The target was a GST N-terminal domain-containing protein from Pseudomonadota.

Target sequence: MATELGHKLTLEPIAASPVAPEPHPDLLAVNPLGKVPALQLPSGRVLYGSQVICRYLGQGTPFYPDGDAHWDAVTREALADGLVDAALLARYENHLRPEALRWSDWAKGQMAKVNRALDAMEATRPDAARFDIGDVATGCALGYLDFRYPEIDWRGQYPHLQAFAGIIFARDSFRDTVPA

Starting binder sequence: GDDDDEARQLRRLGKLRFAIKFFGGPVLIRVYDDDPIDVDEMLDAFAEFYERYYPDDPMAQFVIRLIDAPDDN

Folding the sequences together gives this model.
Amino acid sequence: MATELGHKLTLEPIAASPVAPEPHPDLLAVNPLGKVPALQLPSGRVLYGSQVICRYLGQGTPFYPDGDAHWDAVTREALADGLVDAALLARYENHLRPEALRWSDWAKGQMAKVNRALDAMEATRPDAARFDIGDVATGCALGYLDFRYPEIDWRGQYPHLQAFAGIIFARDSFRDTVPA
Amino acid sequence: GDDDDEARQLRRLGKLRFAIKFFGGPVLIRVYDDDPIDVDEMLDAFAEFYERYYPDDPMAQFVIRLIDAPDDN
């Protein structure tokens, strides 16, 4: 059921699907939206949504800068998260909805949001040296596209995104298993 | 030194945020200890969690490799 670490914390796998009739009761007990991820603190307080959880864990760190940089970073986070939301909705439409009920124009609209978000991300020029929460979220969105939408050649179309991804995925990605 | 340890902890904290945003969706985290969250312990728990419950998911495997990669430059 769960992964335990010396009774300090547990990680429980909980599936959340728009087509499942009911979310797991344990998830509904802590998140009324029945969505993951969720984090319950020792006080019983529950944080849900990756943005809220990351903010909690990132308090007082350079990932959440001060002043105008703060608003720039969280706005870029919102753009990247919105890209993934739209891509996920299109994926649900094309893979989970019964084929006879699919609405192709709606799915195209979601993918149009993905394309506009990529244009905007390229224009804002993510920065691997800065690497604030907006840059983290941008990297996550690009990684999501690599795994779920390999047909989107964002590297070929977006040179700043390509350069950014080349730095962050090489630095934080799998190293070769052979020494040389 | 102490400066190297602090920089390493910041890089590991960045990995944790990446894991949560990249493939943190199918997880409920419960924290039972009032002590500050040890980033190394949480990263180990996430890697073990993904290996146990998502061994065939390429996004989970990418996160495991990220966590296991060296933190030095």

All structures and binding outcomes below were computed, and none was tested by experiment.

## Mutant 1

I20L+P26N in the binder strengthened predicted binding and was carried forward. In binder helix 1, L20 kept the isoleucine's contacts with target S50, I53 and C54 and also reached P37, perhaps because leucine branches farther from the backbone. Loop residue N26 retained the proline's backbone hydrogen bond to target I14. Neither substitution was tested alone.

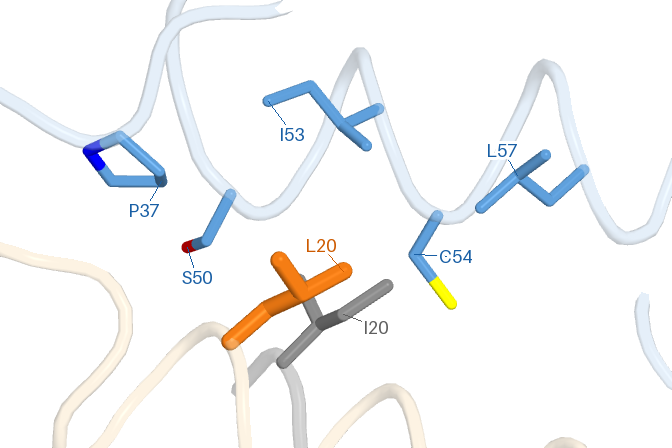
I20L beside target P37, S50, I53, C54 and L57, with the old side chain gray, the new one orange and target residues blue. These views use one predicted model apiece and draw its polar contacts as dashes; the text counts only contacts that most of the models share.

## Mutant 2

The binder carrying K15V roughly matched the best design so far in predicted binding and was not retained. Neither lysine nor valine made steady target contact from this helix 1 position, which may explain the tolerance.

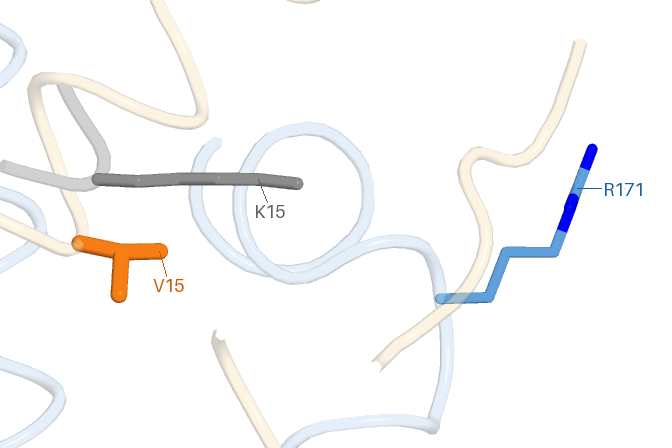
K15V with target R171.

## Mutant 3

For N26F+R65Q, predicted binding went down, and the pair was dropped. Binder F26 preserved the backbone hydrogen bond to target I14. In binder helix 3, R65 had contacted target S173 and T177 and formed a salt bridge with D176, whereas the neutral Q65 only grazed T177. Losing that charge pair may have contributed, although its effect was not isolated.

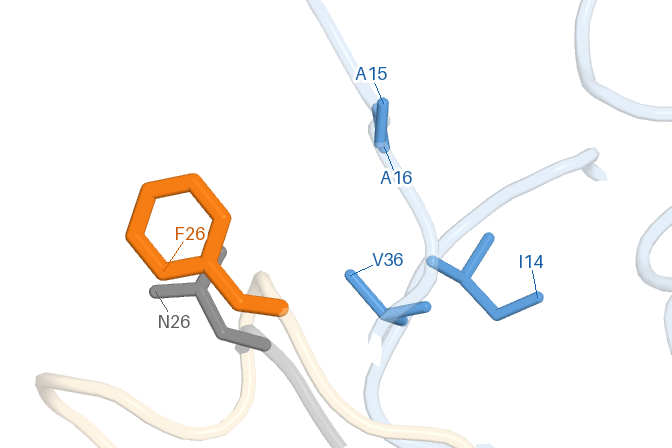
N26F with target I14, A15, A16 and V36.

## Mutant 4

With V27W+D44F, modelled binding was severely compromised, and neither substitution was kept. V27, in the binder's strand, had rested against target L11 and shared a backbone hydrogen bond with A38, while D44 in binder helix 2 had no steady contact. The mutant could not be placed reliably on the target. Tryptophan may have been too bulky for the paired strands, but a role for D44F could not be excluded.

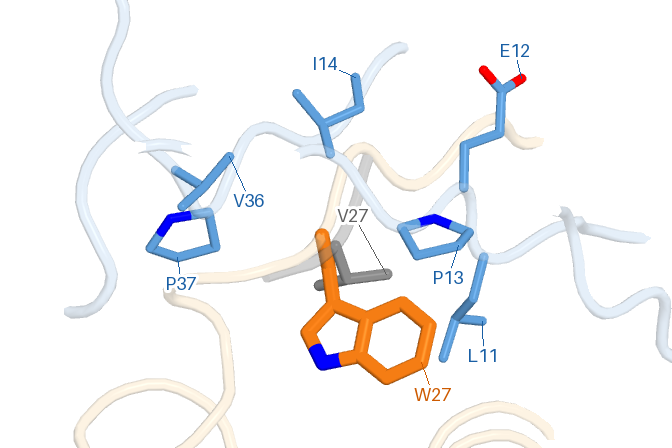
V27W with target L11, E12, P13, I14, V36 and P37.

## Mutant 5

Y53F was expected to leave the complex essentially unchanged and was not adopted. Both rings packed from binder helix 2 against target P13, suggesting that the tyrosine hydroxyl was dispensable.

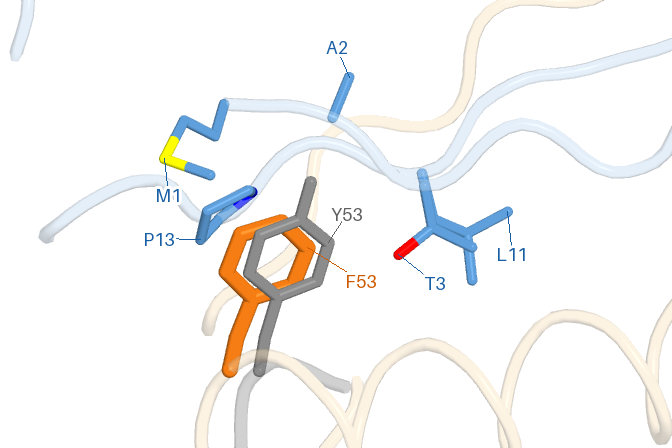
Y53F with target M1, A2, T3, L11 and P13.

## Mutant 6

G24Y+M42F rendered the binder less adherent in the prediction and was discarded. Binder loop residue G24 had brushed target V36 and P37, and Y24 brushed only V36. In binder helix 2, F42 turned the methionine's marginal contacts into packing against target L9, L11 and L57, while binder A45 lost contact with L11. Crowding or the loss of a flexible glycine may have outweighed the added packing.

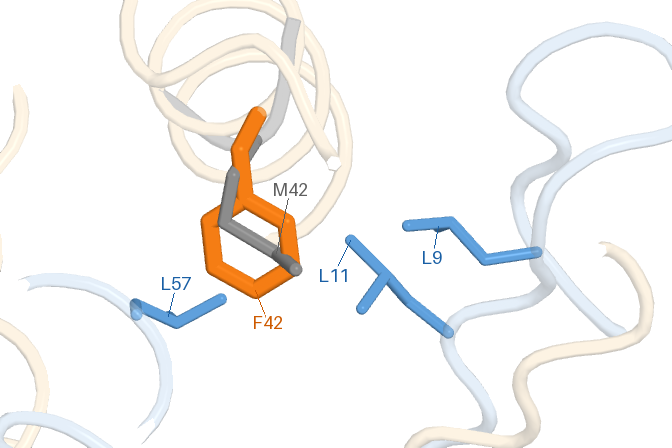
M42F with target L9, L11 and L57.

## Mutant 7

R17L greatly strengthened predicted binding and was carried forward with I20L+P26N. From binder helix 1, the arginine had packed against target C54, I133 and V136 and formed salt bridges with E77 and D81. Leucine gave up those bridges and lay against target C54 and F63. Binder L13 also gained contact with target L57, and binder K21 a hydrogen bond to target S50.

Because K21 paired with E77 and D81 in this mutant, the arginine's charge may have been redundant. A compact hydrocarbon side chain probably suited the largely nonpolar surroundings better and avoided the cost of stripping water from a second cation.

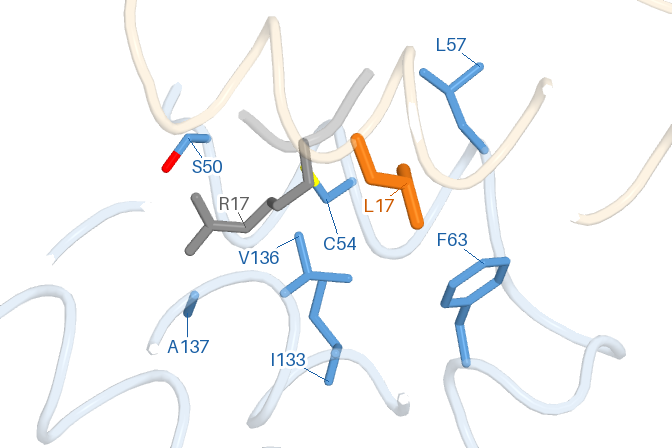
R17L with target S50, C54, L57, F63, I133, V136 and A137.

## Mutant 8

The binder bearing G25S+F49M performed about as well in modelled binding as the best design so far, which remained in place. Binder loop residue S25 packed against target P37, which glycine had only skimmed. In binder helix 2, M49 kept the phenylalanine's contacts with target L11 and P13 but lost E12. The gain and loss may have offset each other.

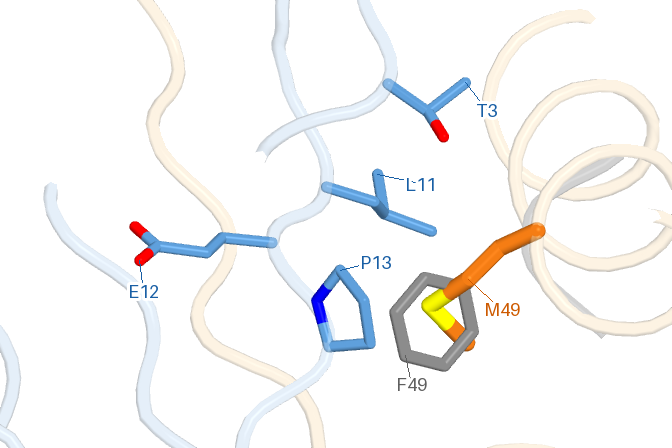
F49M with target T3, L11, E12 and P13.

## Mutant 9

For D34S, predicted binding was flat, and the substitution was set aside. Aspartate and serine in this binder loop both made only glancing contact with target P42, so the charge appeared to matter little.

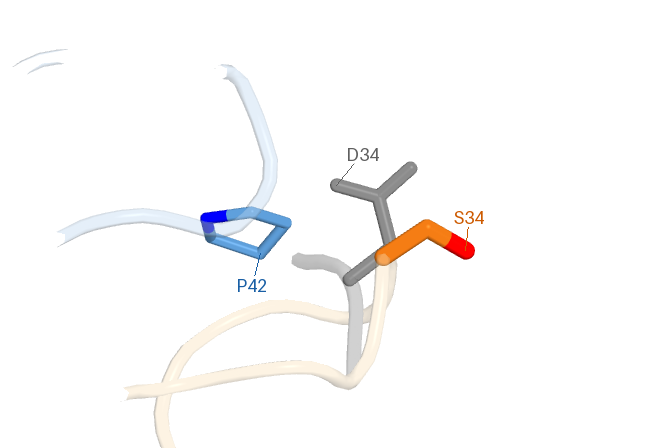
D34S with target P42.

## Mutant 10

With L16I+R30L, binding would probably be much weaker, so the pair was rejected. In binder helix 1, I16 largely lost the leucine's packing against target L57. In the binder's strand, R30 had made a backbone hydrogen bond to target T10, a salt bridge with E12 and a hydrogen bond to Q40. L30 merely rested against Q40.

Backbone hydrogen bonds from binder N26 to target I14 and binder V27 to target A38 also disappeared. This suggested loosened strand pairing, though the substitutions' separate roles were unresolved.

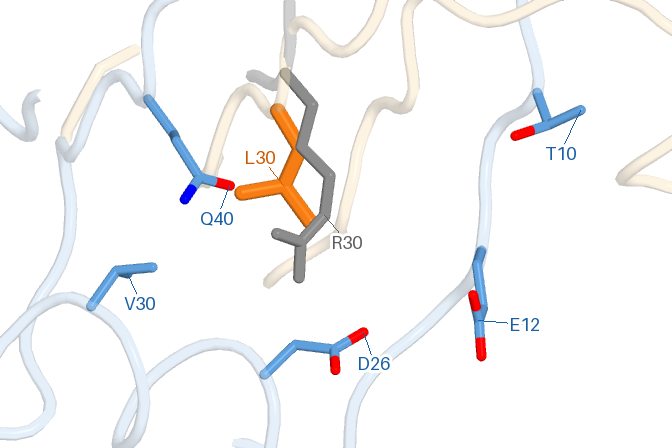
R30L with target T10, E12, D26, V30 and Q40.

## Mutant 11

L66M was expected to make little difference to the complex and was not retained. In binder helix 3, leucine had packed against target F174, whereas methionine found no lasting partner. That contact therefore appeared minor.

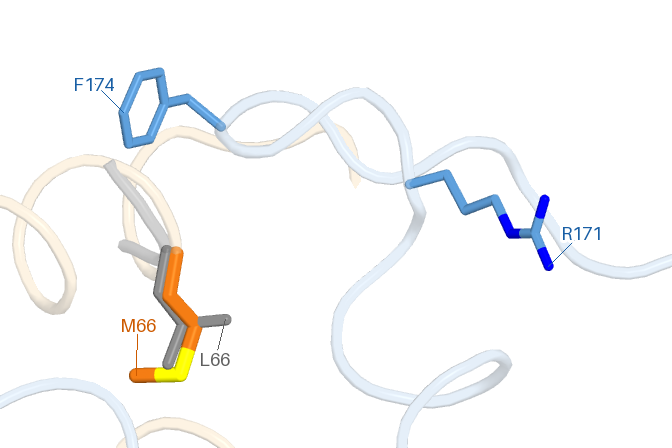
L66M with target R171 and F174.

## Mutant 12

D33E+L66V left the binder's predicted affinity about the same and was not adopted. The longer E33, in a binder loop, packed against target K8, which aspartate had scarcely reached. Binder V66 maintained the contact with target F174, again suggesting a permissive position.

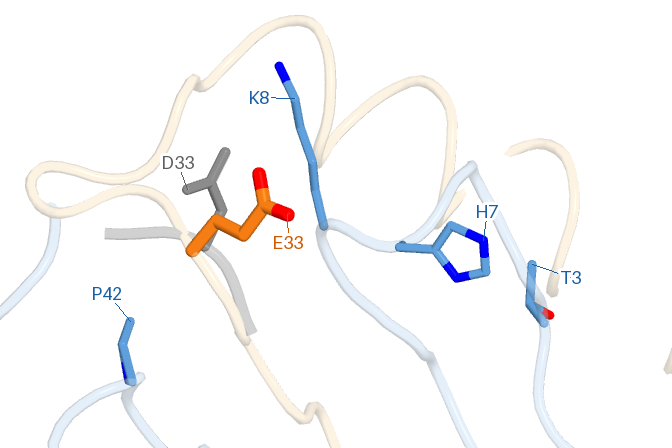
D33E with target T3, H7, K8 and P42.

## Mutant 13

L20Y+M59F weakened predicted binding markedly and was discarded. Binder Y20 kept target I53, reached P37 and hydrogen-bonded to the A38 backbone, but lost C54. Meanwhile, binder V27 lost its own backbone bond to target A38, so the tyrosine may have interfered with strand pairing.

In binder helix 3, F59 kept target F147 and R148 but lost the methionine's contact with Y144. The salt bridge between binder D57 and target R148 also vanished. Either enlarged side chain could have been responsible for the decline.

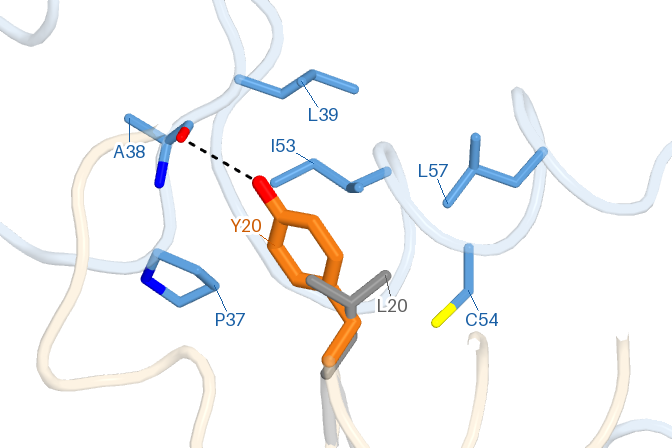
L20Y with target P37, A38, L39, I53, C54 and L57.

## Mutant 14

The binder carrying F22Y+R65K underperformed the best design so far in predicted binding and was dropped. In binder helix 1, Y22 kept the phenylalanine's packing against target C140, G143 and F147, and added contact with Y144 and a hydrogen bond to the G143 backbone. Binder K65 touched target T177, as arginine had. The contacts did not explain the decline, although burying a hydroxyl can cost more than its hydrogen bond returns.

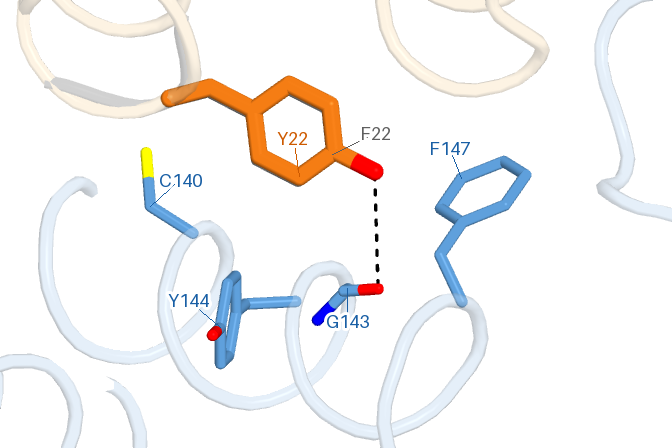
F22Y with target C140, G143, Y144 and F147.

## Mutant 15

For D34E+D57N, predicted binding held level, and neither substitution was kept. Binder E34 made fuller contact with target P42, while N57, in another binder loop, gave up the salt bridge to target R148. That bridge was either dispensable or compensated for.

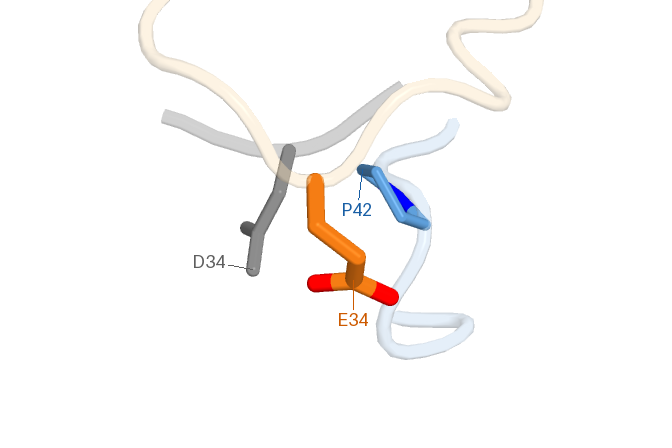
D34E with target P42.

## Final design and target preferences

The best design overall carried R17L+I20L+P26N and was predicted to bind far better than the starting binder, with a confidently modelled interface.

Final binder sequence: GDDDDEARQLRRLGKLLFALKFFGGNVLIRVYDDDPIDVDEMLDAFAEFYERYYPDDPMAQFVIRLIDAPDDN

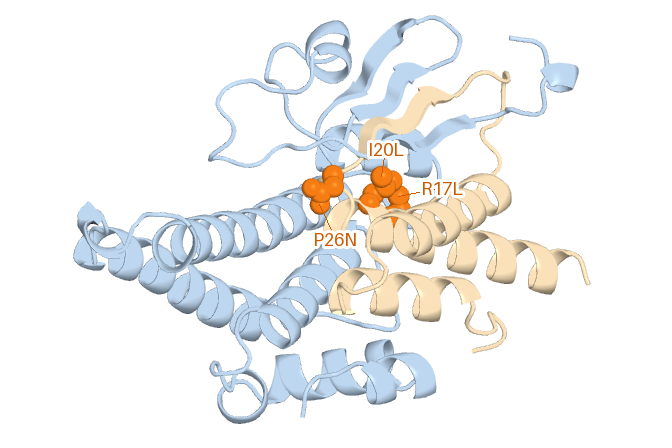
The final complex, with the target pale blue, the binder pale orange and side chains differing from the start as orange spheres.

The predictions favored aliphatic side chains along binder helix 1, with leucines at 13, 16, 17 and 20 covering target I53, C54, L57 and F63. Leucine in place of arginine at 17 gave the clearest gain. Binder K21 supplied the positive charge for target E77 and D81, and binder F18 and F22 covered the area around target C140, although K21 and F18 were never varied.

Binder residues 26–32 anchored the complex through backbone hydrogen bonds to target K8, T10, E12, I14, A38 and Q40. The favored design kept a small valine at 27 and an arginine at 30, opposite target E12 and Q40. Nonpolar binder residues F46, F49 and Y53 covered target L11 and P13, while M59 and F62 lay against target F147.

Binder positions 15, 33, 34, 57 and 66 tolerated the changes tried, as did Y53F and G25S+F49M. The predictions argued for caution with larger aromatics at 20, 22, 24, 26, 27, 42, 44 and 59, and with replacing L16, R30 or R65, though each was implicated only as part of a pair. Above all, they disfavored changes that disturbed the strand pairing, even when new contacts formed.